Engineer: The binder covers a patch on a TnpB family RNA-guided endonuclease from Microcystis, where helices meet a loop rich in lysine and phenylalanine.

The target sequence, possibly a single domain, is MLNVLKVRIYPNKEQELALAKNFGCVRFIWNYYLNKTNNQYLETGKGMTYCDMAKDLTQLKKQPNFEWLAEATAATLQQSLKNLESAFKNFFSKRTKFPKFKSKHKKQSIRYPESCSIRNKGIKLPKLGVVKAKISQVINGKIKSVTVSKTSTDKYFAAILFEMDDSTTIEKLKISRIDLGLSS

The starting design, a 68-residue minibinder, is GVEAILRDLYRRHPDKLAKRGVTDEEEMVRRFLAAAEEDPSYTDQLREQYAAGNDNGALVIIVYAYHQ

Predicted structure:
Amino acid sequence: MLNVLKVRIYPNKEQELALAKNFGCVRFIWNYYLNKTNNQYLETGKGMTYCDMAKDLTQLKKQPNFEWLAEATAATLQQSLKNLESAFKNFFSKRTKFPKFKSKHKKQSIRYPESCSIRNKGIKLPKLGVVKAKISQVINGKIKSVTVSKTSTDKYFAAILFEMDDSTTIEKLKISRIDLGLSS
Amino acid sequence: GVEAILRDLYRRHPDKLAKRGVTDEEEMVRRFLAAAEEDPSYTDQLREQYAAGNDNGALVIIVYAYHQ
């Protein structure tokens, strides 16, 4: 069973700079391929799939003016493209609104879909090391992903997605709901 | 209002809309307004894309509404 624990995190200055670069890359990739998919839909009647966008991104990273995209964790860029494909599918099936361009002036987030782990003093994230956080020792399950967000007031949070068995889930759901008293 | 946005986009991008089968300005406006009657979020979304200068996003919304 999947559960979410949201905690505040406290990156140091080097980690803040790396996160700012990764936030910018994820936002750029979303906007770049949103525009490119819109153009392809208008031209052909069909948008871009995740695979189309991922192949195009591989070539984009090789261009001189886009080498800085390599500074981001690649899995976060790939996740951004998967999210964009889902956004279009959900719009065309009338489940959601049309995908919007993202702005640096709003809440920013990136999803690390793999290679995340919990440490005594925080959360280990790809290319960042351990980011300081107060984490309950009650996460007794497999970490599936971590979503890092930055609010408009410059506070950082991590939403930890984890999976537990049914017996552990019942007990930990009671504790986790108490810990997640903040709505989101 | 929204009619003015629709007509501006049609007149500036007639070839893009024509490629998707949208070839008559009045029919485009009529169909968009009909779709917006069923789902008012079409109007809000069109306005957001247009105000942001994202003509192509607005055109995708128009094409989708037209073929409803």

Analyst: Its helix 5 lies across the target's Y41, L42, F91, F92 and F98, while helix 2 meets the target around E43 and helix 4 faces K97 and K100. All structures and binding effects here are predictions from modelled interfaces, not measurements. Each mutant is compared with the template, the best design so far.

Engineer: What does V63M do? The binder's V63, in helix 5, rests against the target's Y41.

Analyst: That mutant is expected to be a weaker binder. Methionine reaches both Y41 and L42 on the target, but the binder's R20 loses its hydrogen bond to the L42 backbone. The longer side chain may disturb the fit nearby.

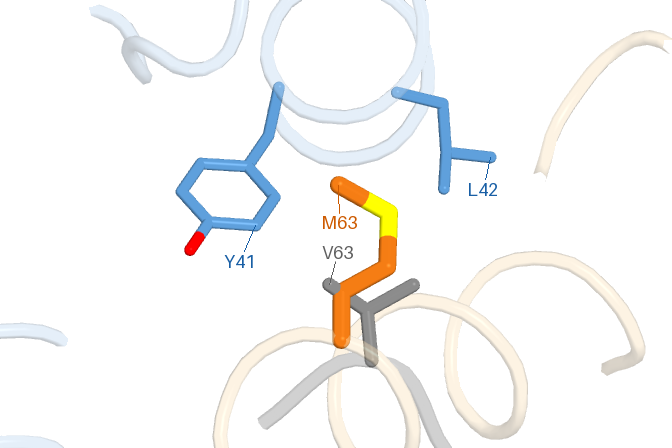
The binder's V63M beside target Y41 and L42, with the old side chain gray, the new one orange and target residues blue. These views use one predicted model apiece and draw its polar contacts as dashes; the text counts only contacts that most of the models share.

Engineer: R20 sits in helix 2 and, besides making that bond, lies against the target's L42, T44 and G45. What about R20M?

Analyst: Here the expectation is a much weaker binder. No reliable bound arrangement emerges. Methionine keeps much of arginine's length but cannot donate a side-chain hydrogen bond, which probably matters against exposed backbone.

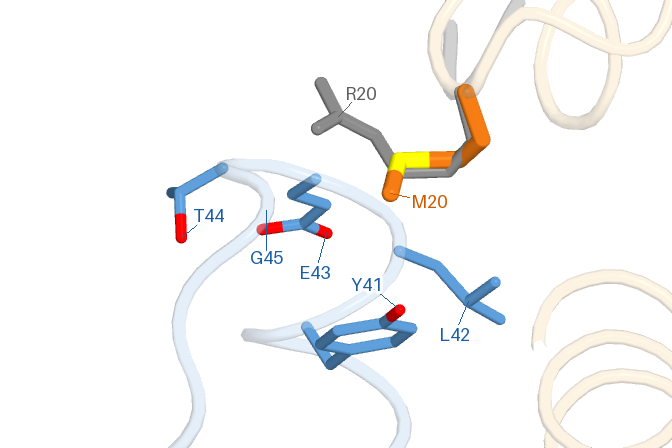
The binder's R20M near target residues Y41 through G45.

Engineer: In helix 4, the binder's Q45 touches the target's K97 and hydrogen bonds to the backbone of F98. How does Q45R fare?

Analyst: It is expected to bind more weakly. Arginine touches K97 and F98, and the binder's E48 gains contact with K100, but the backbone bond is gone. That loss, plus a positive charge beside target lysines, may be the cost.

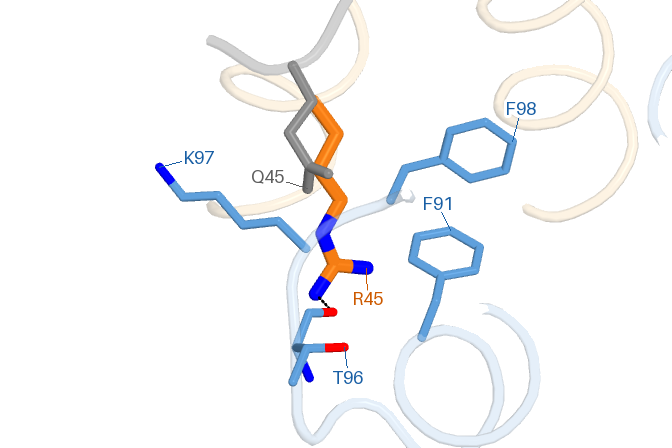
The binder's Q45R with target F91, T96, K97 and F98.

Engineer: Suppose R20N puts a polar amide where arginine meets the target's L42, T44 and G45?

Analyst: A far weaker binder is expected, and its placement is uncertain. Asparagine can donate hydrogen bonds, but it is short and neutral. Taken with methionine, this suggests the position needs both reach and a donor, and perhaps the charge.

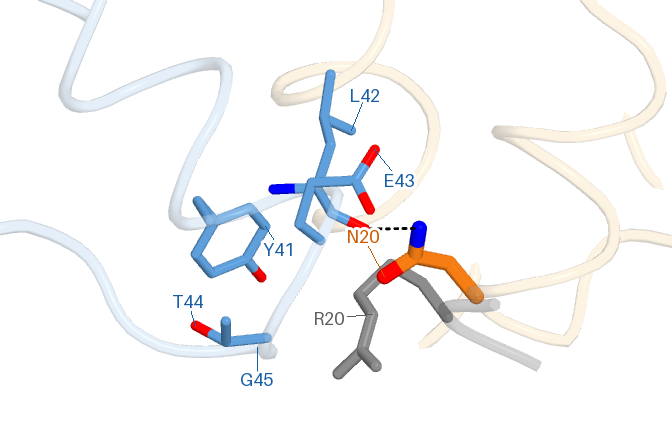
The binder's R20N alongside target Y41 through G45.

Engineer: The binder's V60, in helix 5, nestles among the target's N38, Y41, L42 and F98. What happens with V60D?

Analyst: The mutant is expected to be a much weaker binder, without a trustworthy position on the target. Aspartate would have to shed water to enter this largely nonpolar pocket, with no positive partner among those residues, a likely penalty.

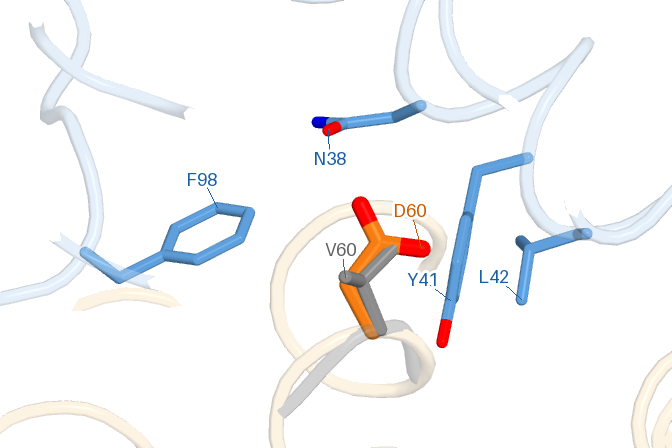
The binder's V60D, laid onto the earlier design's pose, among target N38, Y41, L42 and F98.

Engineer: Take R20W together with E48D. Arginine bonds to the target's L42 backbone, and E48, in helix 4, forms a salt bridge with its K100.

Analyst: This pair is expected to bind far more weakly, and the complex cannot be modelled with confidence. Tryptophan's rigid ring is a poor imitation of arginine, while aspartate shortens the acid's reach. The other R20 mutants make tryptophan a suspect, but the effects cannot be separated.

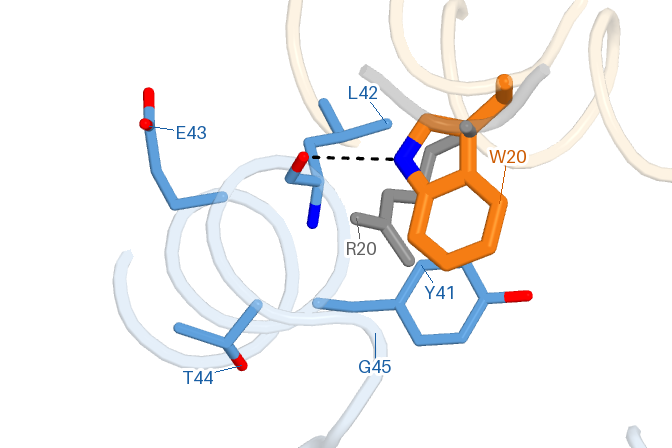
The binder's R20W near target Y41 through G45.

Engineer: The binder's Y42, also in helix 4, has no consistent contact with the target. What comes of Y42W?

Analyst: It is expected to be a stronger binder, and it becomes the template. Tryptophan reaches the target's F91, plausibly because its larger ring spans a gap. The binder's Q49 also gains a hydrogen bond to the target's P99 backbone, although E48 loses its bridge to K100.

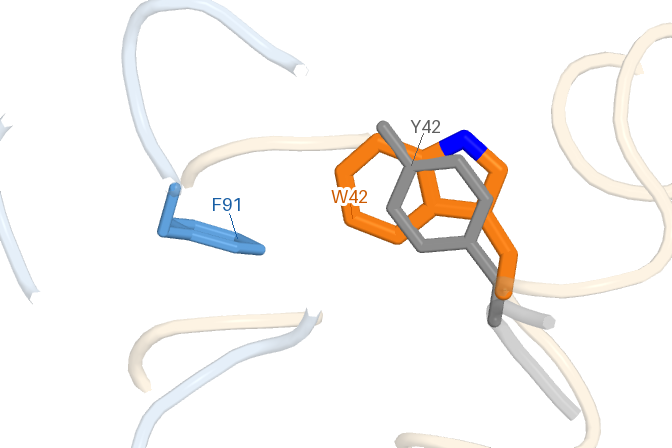
The binder's Y42W with target F91.

Engineer: In this template, the binder's E48 pairs with the target's K97. And if we make E48M?

Analyst: Expect a much weaker binder. Methionine lies against the target's K100 but cannot form a salt bridge, and the bond from Q49 to P99 disappears. These lysines appear to favor a negative charge over nonpolar contact alone.

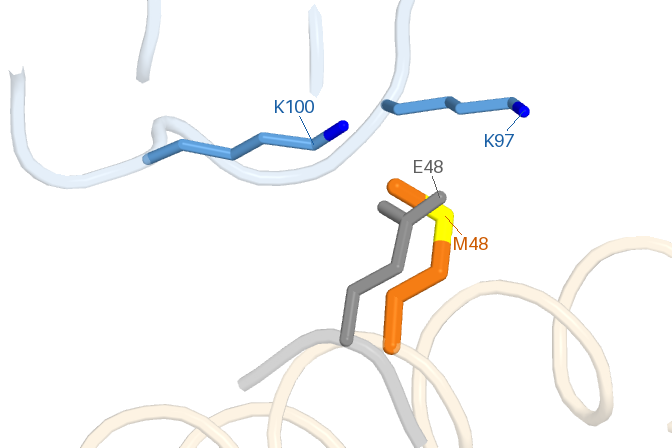
The binder's E48M with target K97 and K100.

Engineer: How about D39Y? The binder's D39 is in a loop and makes no lasting contact with the target.

Analyst: This one is expected to bind more strongly, so it is carried forward along with W42. Tyrosine lies against the target's K94, as W42 now does, and E48 regains its bridge to K100. Lysine has a long hydrocarbon stem, which probably gives the ring a useful surface.

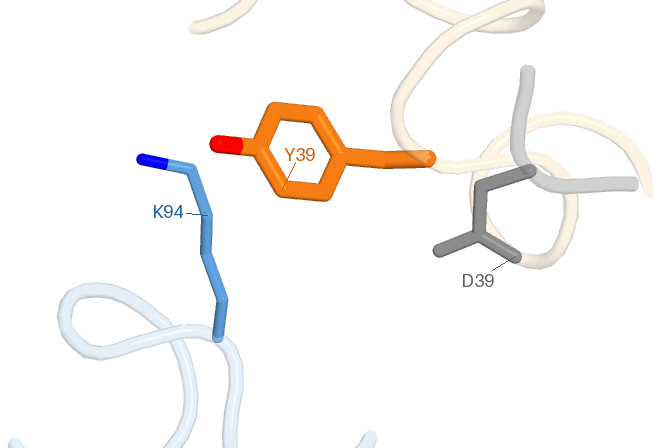
The binder's D39Y with target K94.

Engineer: Now W42Y with N54D. The binder's W42 contacts the target's K94, and N54, in the loop before helix 5, touches its F101.

Analyst: Together they give what is expected to be a stronger binder, and the template takes both. The restored Y42 only grazes K94, while D54 stays against F101. The binder's Y39 gains a hydrogen bond to the K94 backbone, and its Q45 and I61 reach F91, though Q49 loses its bond to P99. Aspartate may suit the positively charged loop, and the smaller ring may let its neighbors settle, but neither substitution can be credited alone.

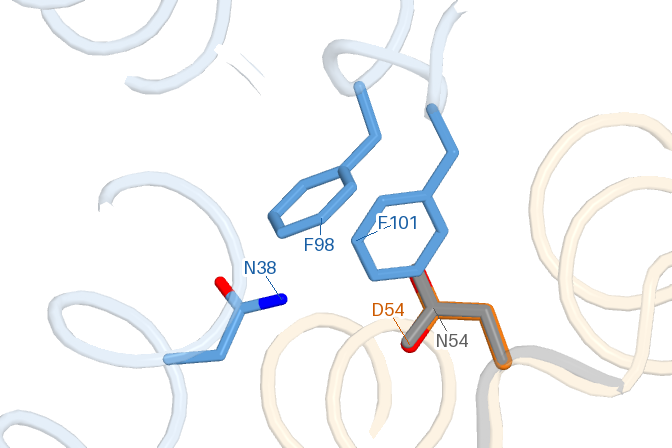
The binder's N54D with target N38, F98 and F101.

Engineer: Y64, in the binder's helix 5, sits against the target's F91 and F92 and hydrogen bonds to the F92 backbone. What does Y64M give?

Analyst: The result is expected to be a far weaker binder. Methionine touches both phenylalanines and K94, but the hydrogen bond goes, as does Q45's contact with F91. A flexible chain may be a poor replacement for a flat ring here.

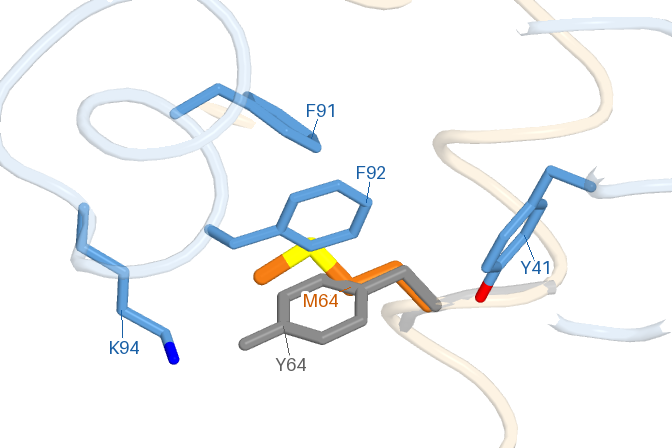
The binder's Y64M with target Y41, F91, F92 and K94.

Engineer: What if L59S accompanies Y64W? L59, also in helix 5, touches the target's L42, and Y64 meets its F91 and F92.

Analyst: Binding is expected to be about the same, so the template stands. Serine still touches L42, and tryptophan keeps both phenylalanines without the backbone bond. The binder's Y42 gains contact with F91, and E48 with K100. Both substitutions may be tolerated, or one may offset the other.

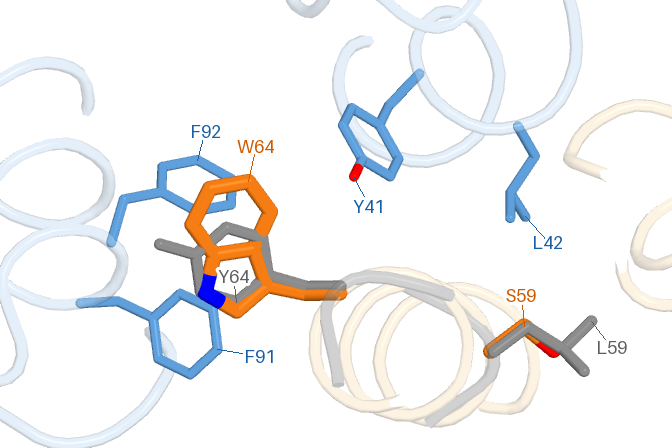
The binder's Y64W and L59S with target Y41, L42, F91 and F92.

Engineer: Consider K19L with Q45F. The binder's K19, in helix 2, forms a salt bridge with the target's E43. Q45 touches F91 and K97 and bonds to the F98 backbone.

Analyst: That combination is expected to be a much weaker binder. Leucine merely brushes L42 and E43, and phenylalanine contacts F91, T96 and K97 with no hydrogen bond. The binder also loses Y39's bond to K94 and E48's bridge to K97. The missing polar interactions probably explain the drop, though each substitution's share is unclear.

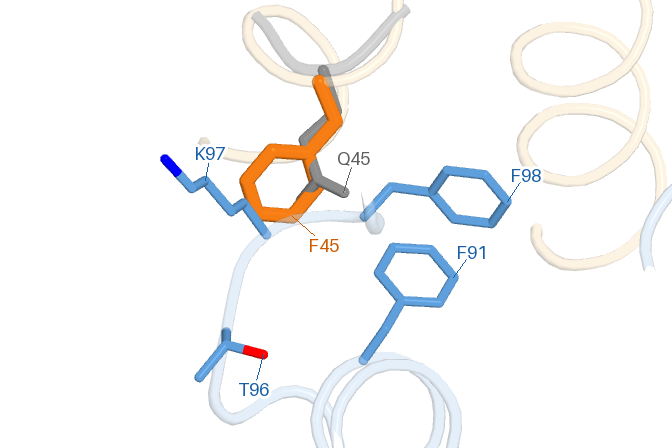
The binder's Q45F with target F91, T96, K97 and F98.

Engineer: The binder's G57, in helix 5, just skims the target's N38 and F98. Where does G57K lead?

Analyst: To an expected far weaker binder, with no dependable binding geometry. Glycine probably lets the helix approach closely, whereas lysine adds bulk in a tight space and positive charge near a lysine-rich loop.

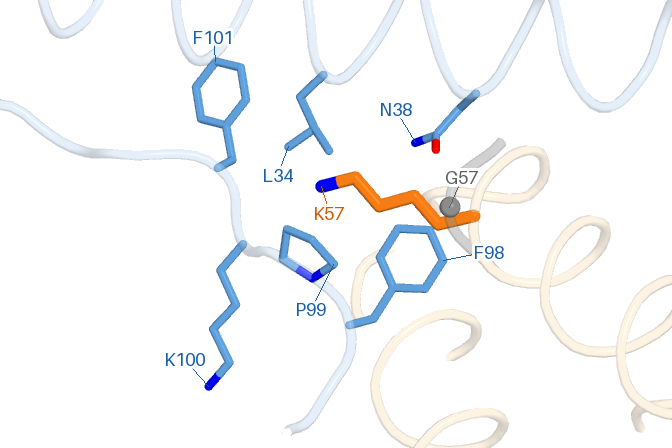
The binder's G57K with target L34, N38 and F98 through F101.

Engineer: What about Y64F, removing the hydroxyl from the ring that contacts the target's F91 and F92 and bonds to the F92 backbone?

Analyst: It is expected to be an equally good binder, roughly, and tyrosine stays. Phenylalanine keeps both ring contacts without the hydrogen bond. That bond therefore seems dispensable, which points to the missing ring as methionine's problem.

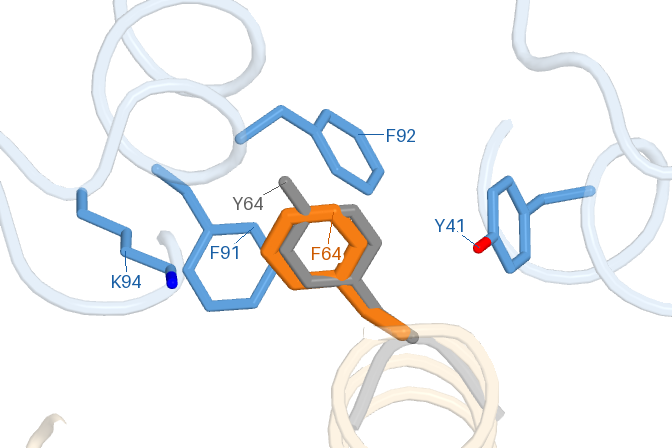
The binder's Y64F with target Y41, F91, F92 and K94.

Engineer: And Y64L, putting a branched side chain where tyrosine meets the target's F91 and F92?

Analyst: A weaker binder is expected. Leucine touches both, and the binder's N56 gains a hydrogen bond to N35. However, R20 and Y39 lose their bonds to the target's E43 and K94 backbones, and Q45 leaves F91. Nonpolar character alone seems insufficient, and an aromatic ring may seat the binder better.

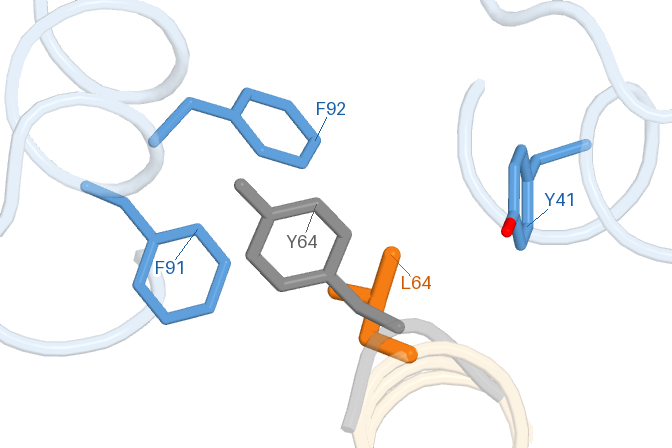
The binder's Y64L with target Y41, F91 and F92.

Engineer: Which design comes out best overall?

Analyst: The one carrying D39Y and N54D, with position 42 back at tyrosine. It is expected to be a much stronger binder than the start, and its interface is predicted with confidence.

Its sequence is GVEAILRDLYRRHPDKLAKRGVTDEEEMVRRFLAAAEEYPSYTDQLREQYAAGDDNGALVIIVYAYHQ

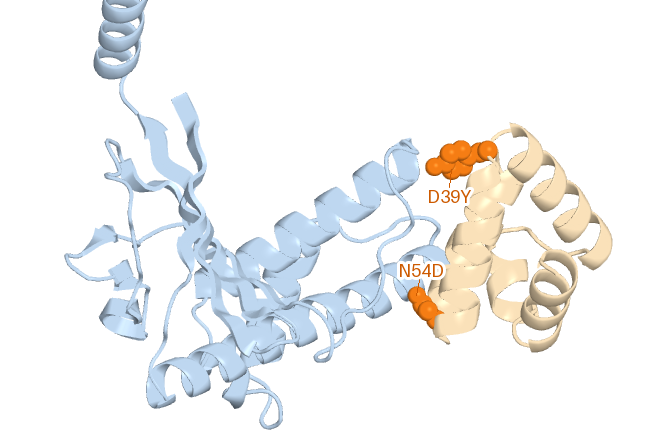
The final complex, with the target pale blue, the binder pale orange and side chains that differ from the start as orange spheres.

Engineer: So what does this target want from a binder?

Analyst: The predictions favor a close-fitting, nonpolar face on helix 5. That means valine at 60 in the pocket by the target's Y41, L42 and F98, compact valine at 63, glycine at 57, and an aromatic ring at 64 against F91 and F92.

Around that core, they favor R20 for the backbone of target residues 42 to 44, Q45 for the F98 backbone, E48 for K97 and K100, and Y39 against K94. D54 beside the target's F101 and K19 opposite its E43 belong to the best design, though neither is assessed alone.

They argue against charge at 60, lysine at 57, nonaromatic side chains at 64, replacing R20, and trading the polar partners of the target's lysines and backbone for nonpolar bulk.